# Minibinder variants against the PDZ domain of Partitioning defective 3 homolog B

The target was the PDZ domain of human Partitioning defective 3 homolog B.

Target sequence: TRTVEISGEGGPLGIHVVPFFSSLSGRILGLFIRGIEDNSRSKREGLFHENECIVKINNVDLVDKTFAQAQDVFRQAMKSPSVLLHVLP

Starting binder sequence: HLTQRQKEVKRIKRLAKEYKRAVENYLKNASEEEVLEQAKLYFEIFGGPGLSDEEQREYYRERLRDALEYFDEVLEEADKEEAELAAQ

The two are predicted to dock like this:
Amino acid sequence: TRTVEISGEGGPLGIHVVPFFSSLSGRILGLFIRGIEDNSRSKREGLFHENECIVKINNVDLVDKTFAQAQDVFRQAMKSPSVLLHVLP
Amino acid sequence: HLTQRQKEVKRIKRLAKEYKRAVENYLKNASEEEVLEQAKLYFEIFGGPGLSDEEQREYYRERLRDALEYFDEVLEEADKEEAELAAQ
């Protein structure tokens, strides 16, 4: 994985996410990035690429979490000025 | 007795079908107020700059339709792999 450090205070990321269904493990691993808005924070800062998967937020592994649970973890983390994301390329 | 890979594929299919059914039911049954509430939660993290309430509802509905397409892709690949495993 690679790590991406972002500020929760920078506003919405401008990414389109769905639950990631891993063909290798048969599990939901996190949030799959299907798209990135052209005029978005993610594009301007080069944070993400399409088809990457966010699998861990700070110390919280997203494996086997529901989409709602993963969103809640993300939302809570984004309240901080420093958020560390682990991303599978 | 199913192999580990066969069990994994079946799990993927079960979960994708559950998510697909849940999203389809939501798109059919959710009120305008429910859609807006969920759109705002989603938009807070993942959305883009400044949208009206109606734009946020439609943005979120489009994201849900994109998710349905993704679930269909997952199911198609899982069905293909399951058939290949059964033929071995």

All structures and binding effects here were computed, and would need testing at the bench.

1. The first candidate carried Y19F/E73I. Binder Y19 had rested against target P19, F21 and I28 and hydrogen-bonded to the F67 backbone, while binder E73 formed a salt bridge with target R34. The pair came out behind in the prediction, leaving the starting design as the parent. No reliable bound arrangement emerged. Removing the hydroxyl, the charge or both may have been responsible.

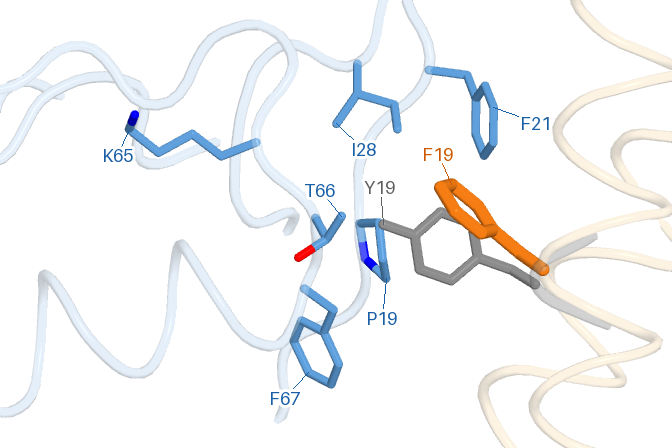
Y19F, with the old side chain in gray, the new one in orange and target residues, including P19, F21, I28 and F67, in blue. Dashes in these pictures mark polar contacts in a single prediction; the text counts only contacts that most of the models share.

2. L41E changed a helix 2 leucine that lay against target R75 and hydrogen-bonded to it through the binder backbone. It was predicted to strengthen binding, and this candidate became the parent. The glutamate only grazed target Q71. Elsewhere, binder R11 and I12 gained packing around target S22, G26 and R27, while binder Y42 and G47 each lost a contact. These scattered shifts did not clearly explain the gain.

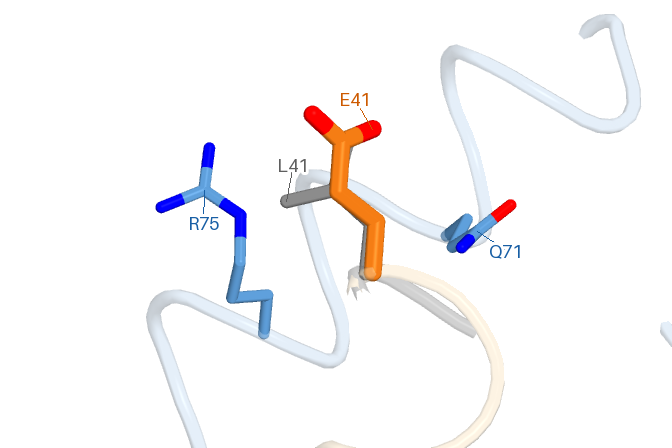
L41E beside target Q71 and R75.

3. E8N replaced a helix 1 glutamate that touched target S25 and G26. The candidate came out far ahead in the prediction and took over as parent. Asparagine kept both contacts, added packing against target L24 and hydrogen-bonded to its backbone. A neutral side chain able to lie along this loop probably suited it better than a carboxylate, which is costly to shield from water.

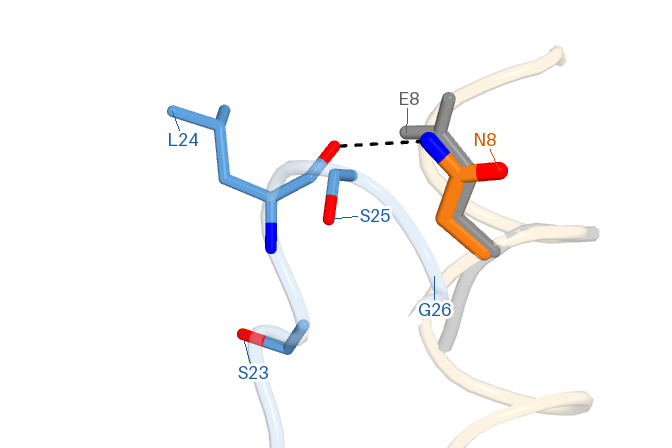
E8N alongside target S23, L24, S25 and G26.

4. N8T/Y70M altered both that asparagine and binder Y70, whose ring had met target V18, F21, F32 and R34, with a hydrogen bond to the P19 backbone. Predicted binding weakened greatly, and the parent stayed. Threonine had no lasting target contact, methionine reached only target P19, and binder I12 and L15 lost some packing. Two anchors appeared to have loosened at once, so the cost could not be divided between them.

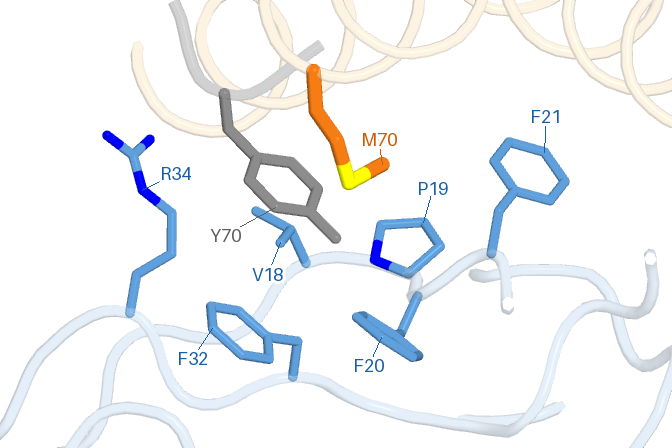
Y70M among target V18, P19, F21, F32 and R34.

5. Y26F removed the hydroxyl from a helix 1 tyrosine with no persistent target contact. The prediction was essentially unchanged, and the mutation was not kept. Phenylalanine also stayed clear of the target, which likely explained the indifference.

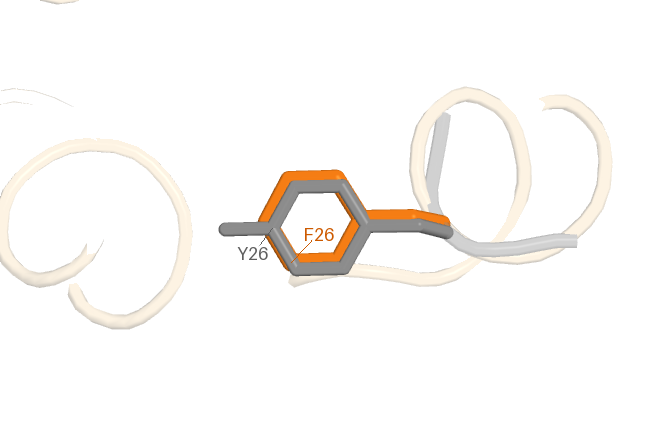
Y26F, with no target residue near enough to be drawn.

6. I12N put a polar amide where isoleucine had nestled among target F21, S22, S23, G26 and R27. It was predicted to weaken binding and was dropped. Asparagine retained only the contacts with target F21 and S23. The site seemed to prefer a nonpolar side chain, as the amide found no hydrogen bond to offset its partial burial.

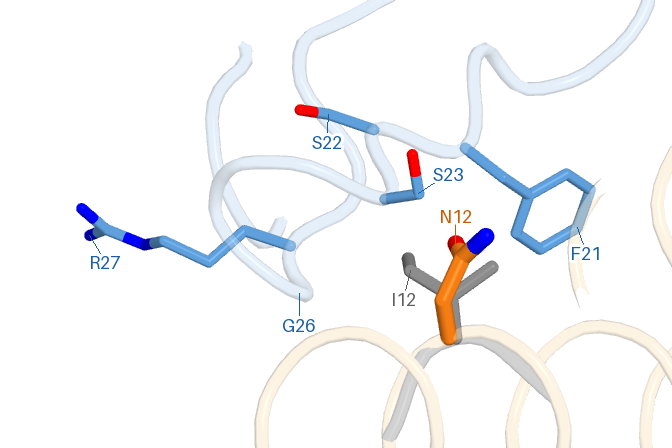
I12N with target F21, S22, S23, G26 and R27.

7. F71V shortened a helix 3 residue that leaned on target F21. This candidate finished level with the parent in the prediction and was set aside. Valine only brushed target F21, binder L15 and Y19 lost contact with target I28, and Y19 also lost its hydrogen bond to target F67. The large ring was apparently dispensable, although the contacts did not explain why these losses cost so little.

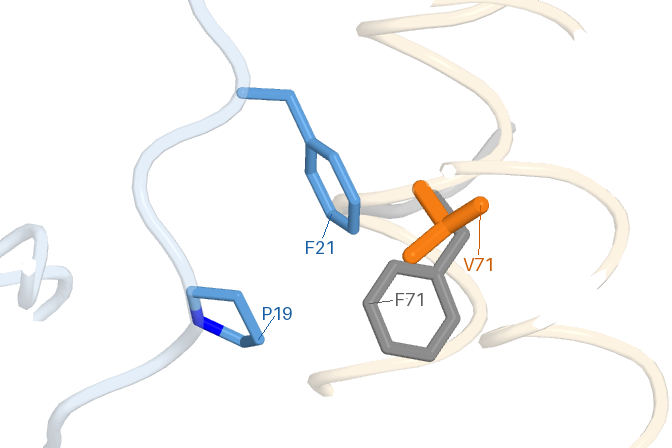
F71V near target P19 and F21.

8. R63Y exchanged a helix 3 arginine that lay on target H16 and formed a salt bridge with target E37. Predicted binding held steady, and the parent was retained. Tyrosine stayed on target H16 and hydrogen-bonded to the V17 backbone. That bond may have compensated for losing the salt bridge and the backbone hydrogen bonds from binder E41 and G47.

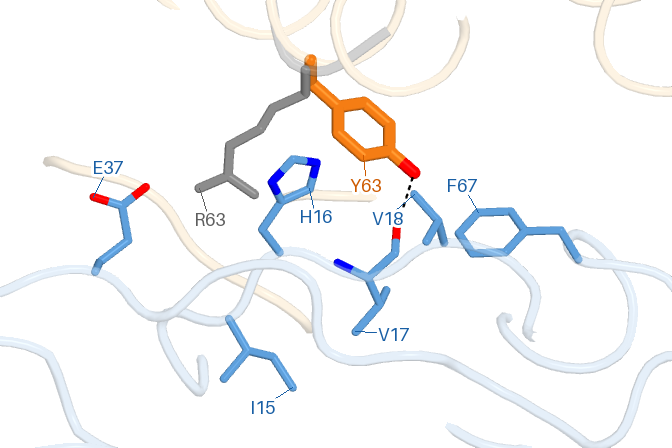
R63Y with target H16, V17 and E37 among its neighbours.

9. D66P/A67R changed adjacent residues in helix 3. Binder D66 had a hydrogen bond to target H16 and a salt bridge to target R34, while binder A67 scarcely reached target V18. The candidate fell far behind in the prediction and was discarded. Arginine packed against target V18 and F67, but proline made no stable contact, and binder Y19, E41 and Y42 lost hydrogen bonds. Proline may have distorted the helix, or arginine may have brought charge into a nonpolar patch.

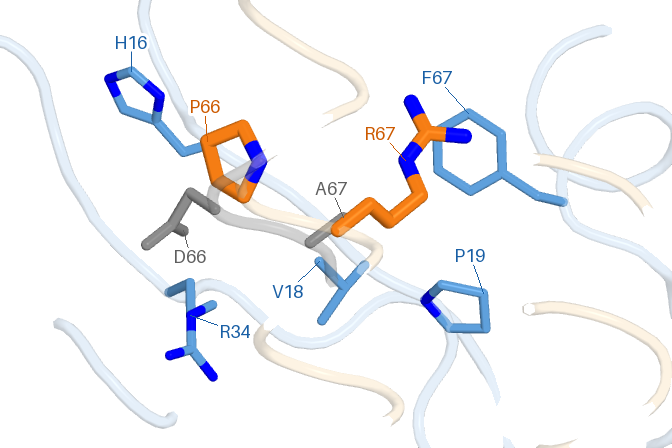
D66P/A67R facing target H16, V18, R34 and F67.

10. I12P/E81T replaced the isoleucine seated by target F21, S22, S23, G26 and R27, along with a helix 3 glutamate that hydrogen-bonded to target S23. Together they were predicted to weaken binding sharply, and neither was kept. Proline still touched target F21, S22 and G26, while threonine held no steady contact. Proline lacks the backbone NH that a helix uses, making strain in helix 1 a plausible cause, though its effect was not isolated.

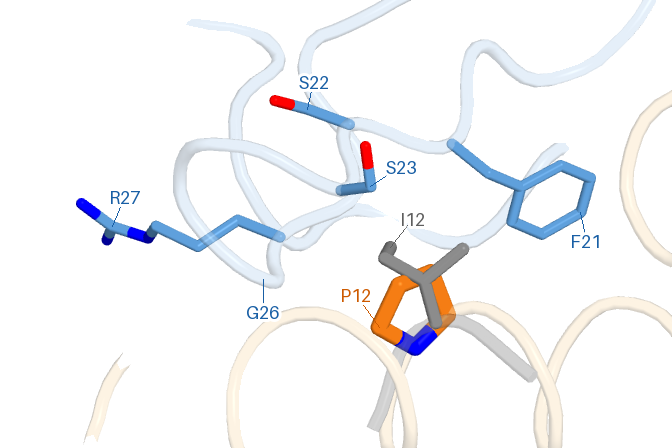
I12P amid target F21, S22, S23, G26 and R27.

11. I12V trimmed one carbon from the same isoleucine beside target F21 and the adjoining loop. The prediction showed no real difference, so isoleucine remained. Valine touched target F21, S23 and G26 but gave up S22 and R27. Set against I12N, this suggested that nonpolar character mattered more here than full reach.

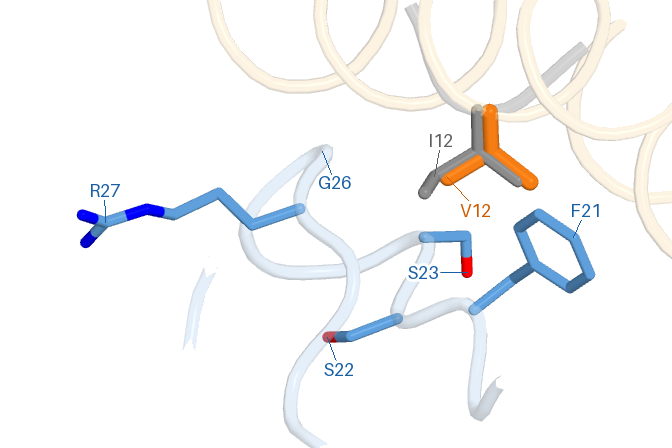
I12V next to target F21, S22, S23, G26 and R27.

12. N8Y substituted an aromatic ring for the asparagine that lay along target L24, S25 and G26 and bonded to the L24 backbone. Computed binding was about equal, and the parent stood. Tyrosine preserved the packing without the hydrogen bond. The earlier benefit of E8N therefore probably owed more to neutral coverage of the loop than to that particular bond.

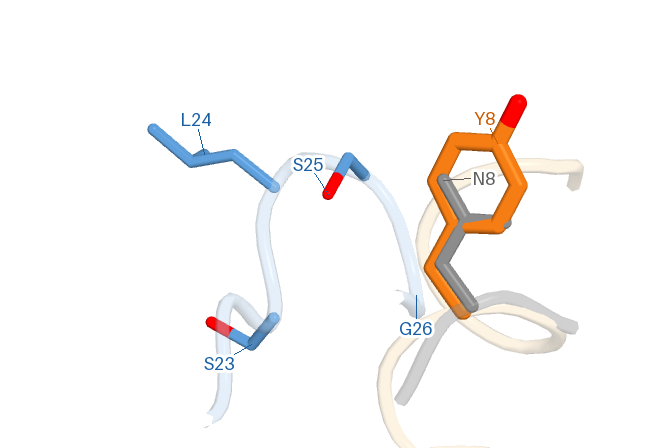
N8Y along target S23, L24, S25 and G26.

13. A16V enlarged a helix 1 alanine in contact with target F21. It came out neither ahead nor behind in the prediction and was not adopted. Valine met the same ring and nothing new, so the extra bulk seemed merely tolerated.

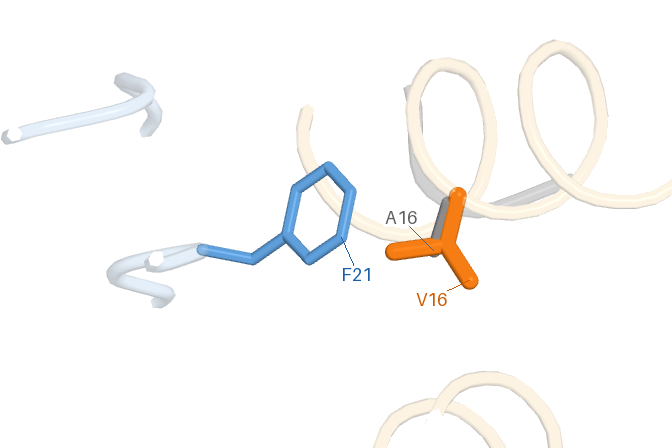
A16V opposite target F21.

14. F46W/D66S involved helices 2 and 3. Binder F46 had paired its backbone with target G14 and I15 and set its ring against target I15, V17 and F74, while binder D66 engaged target H16 and R34. The prediction was a near tie, leaving the parent in place. Tryptophan kept those contacts, reached target L31 and Q71, and hydrogen-bonded to the latter. Serine bonded to target R34, and binder E69 took over the salt bridge. Contacts lost by binder E41, Y42 and I45 may have cancelled the additions.

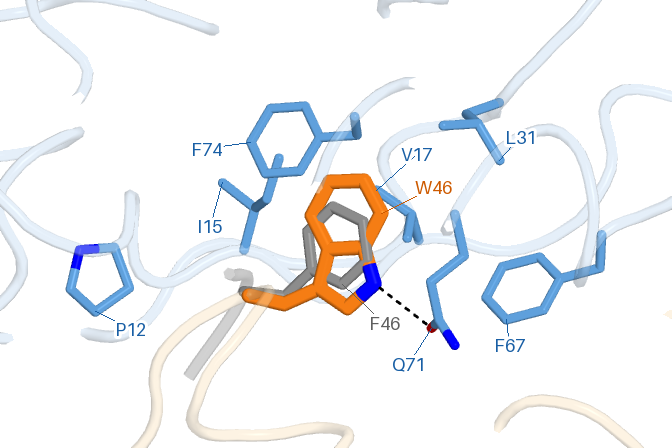
F46W among target I15, V17, L31, Q71 and F74.

15. L15I/A67W changed a helix 1 leucine resting on target F21 and I28 and the helix 3 alanine just within reach of target V18. Predicted binding hardly moved, and neither mutation went forward. Isoleucine kept the leucine's partners. Tryptophan spread over target V18, P19 and F67 and hydrogen-bonded to the V17 backbone, while binder Y42 lost its own bond to that backbone and binder R63 lost its salt bridge. The candidate appeared to trade one set of interactions for another.

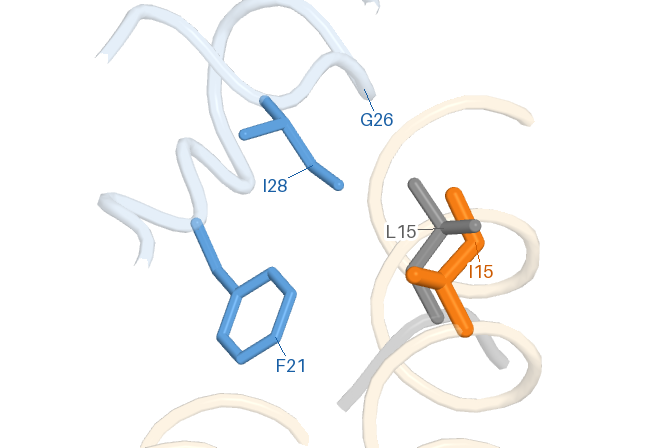
L15I near target F21, G26 and I28.

16. R5E reversed the charge of a helix 1 residue that lightly touched target L24. The candidate roughly matched the parent in the prediction and did not replace it. Glutamate made no lasting target contact, and binder G47 lost its backbone bond to target G14. Charge at this edge position seemed to matter little.

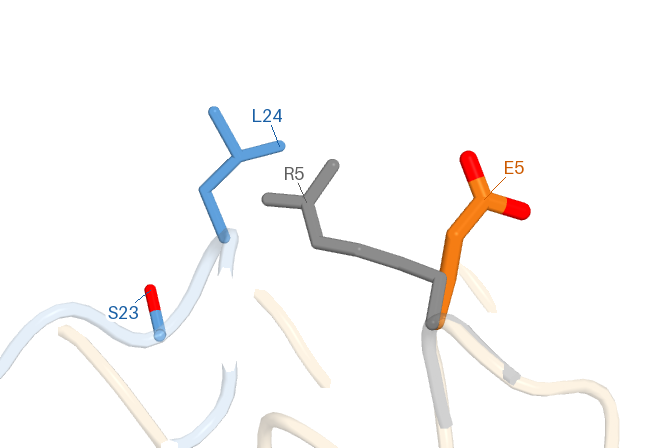
R5E beside target S23 and L24.

17. F43I/G48P combined a change in helix 2, where phenylalanine had skimmed target P12, with one in the following loop, where glycine had no steady target contact. This candidate came out ahead in the prediction and became the parent. Both new residues only grazed target P12, with the proline also brushing target E37. Binder P49 now packed against target P12 and binder Y70 against target P19, although binder G47, R63 and D66 each lost a polar contact. Proline may have stiffened the loop in a useful shape, but neither mutation was tried alone.

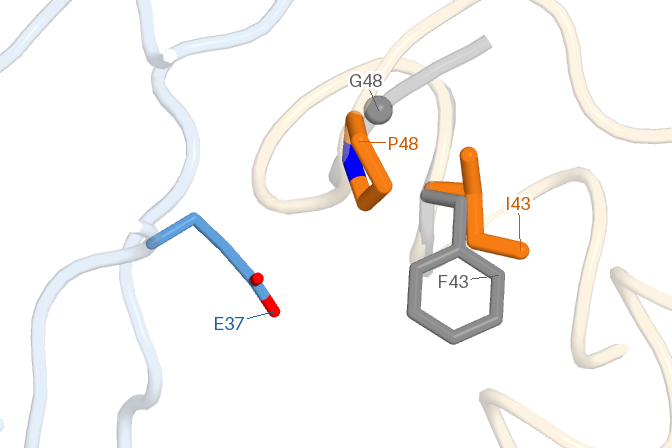
F43I/G48P with target E37.

18. G47S/V74F replaced a loop glycine in faint contact with target P12, L13 and G14, and a helix 3 valine lying on target F21. The combination was predicted to weaken binding and was rejected. Serine grazed target P12 and G14, and the new phenylalanine still met target F21. Binder P48 gained packing on target E37, but binder L15 lost target F21 and binder Y70 lost its packing on target P19. Crowding by the larger ring or a loop shape needing glycine could each have accounted for the result.

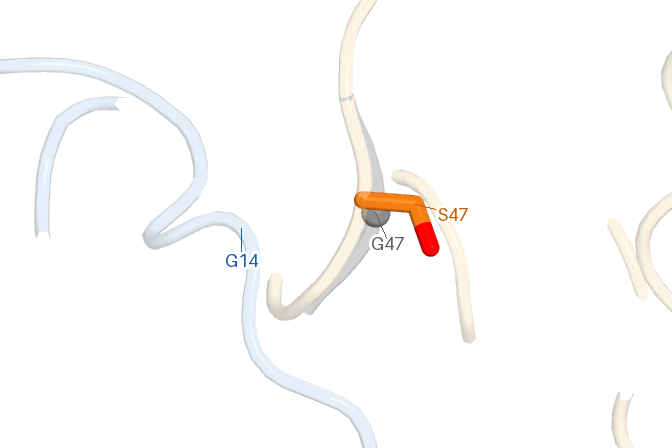
G47S next to target G14.

19. A16V was tried again, now on the parent carrying F43I/G48P, where the alanine still touched target F21. Predicted binding was again about the same, and alanine was retained. Valine kept that contact, while binder L15 slipped off target I28. Added bulk apparently offered nothing in either background.

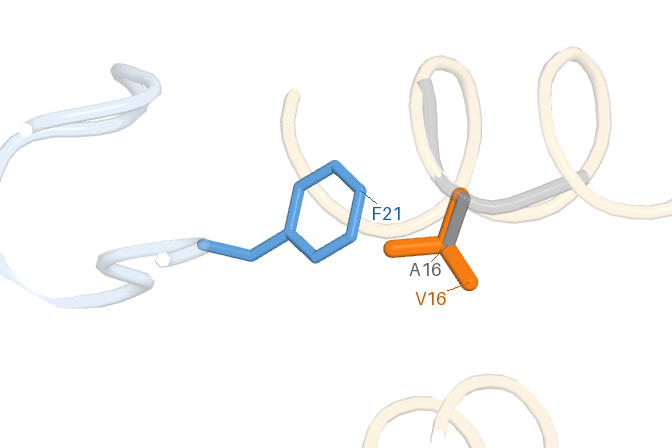
A16V beside target F21.

The best design overall was candidate 17, which carried E8N/L41E/F43I/G48P. It came out far ahead of the starting design in the prediction, with a confidently modelled interface.

Final binder sequence: HLTQRQKNVKRIKRLAKEYKRAVENYLKNASEEEVLEQAKEYIEIFGPPGLSDEEQREYYRERLRDALEYFDEVLEEADKEEAELAAQ

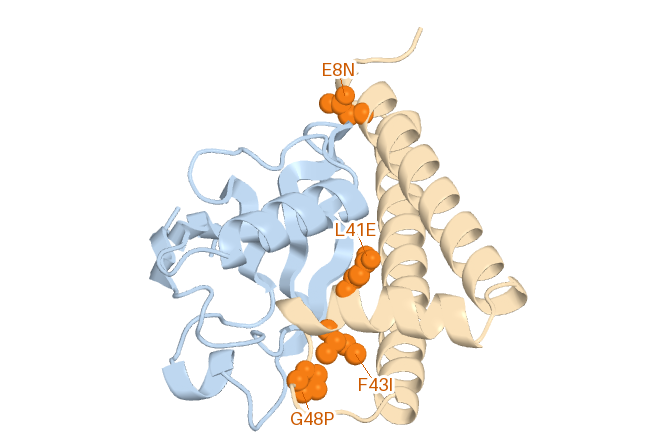
The whole final complex, with the target in pale blue, the binder in pale orange and the side chains that differ from the start as orange spheres.

The predictions favored a binder that covered two largely nonpolar areas of the target. In one, binder I45 and F46 paired their backbones with target L13, G14 and I15 and, together with binder Y42, packed against target V17, F67 and F74. In the other, binder I12, L15, A16, Y19, Y70, F71 and V74 surrounded target F21. The tyrosines at binder positions 19 and 70 supplied both packing and hydrogen bonds to the target backbone, and acidic binder D66 and E73 paired with target R34. Candidates that replaced either tyrosine fell behind, though each carried a second mutation.

On the binder, the clearest predicted preferences were a neutral side chain able to cover target L24 to G26 at position 8 (asparagine or tyrosine), a branched nonpolar one at 12 (isoleucine or valine), glutamate over leucine at 41, and I43 together with P48. Extra bulk at 16, 46 or 67 brought no net gain in the combinations tried. The predictions argued against glutamate at 8 and a polar amide at 12 and, on the less certain evidence of paired mutations, against proline within helix 1 or 3 and against G47S/V74F.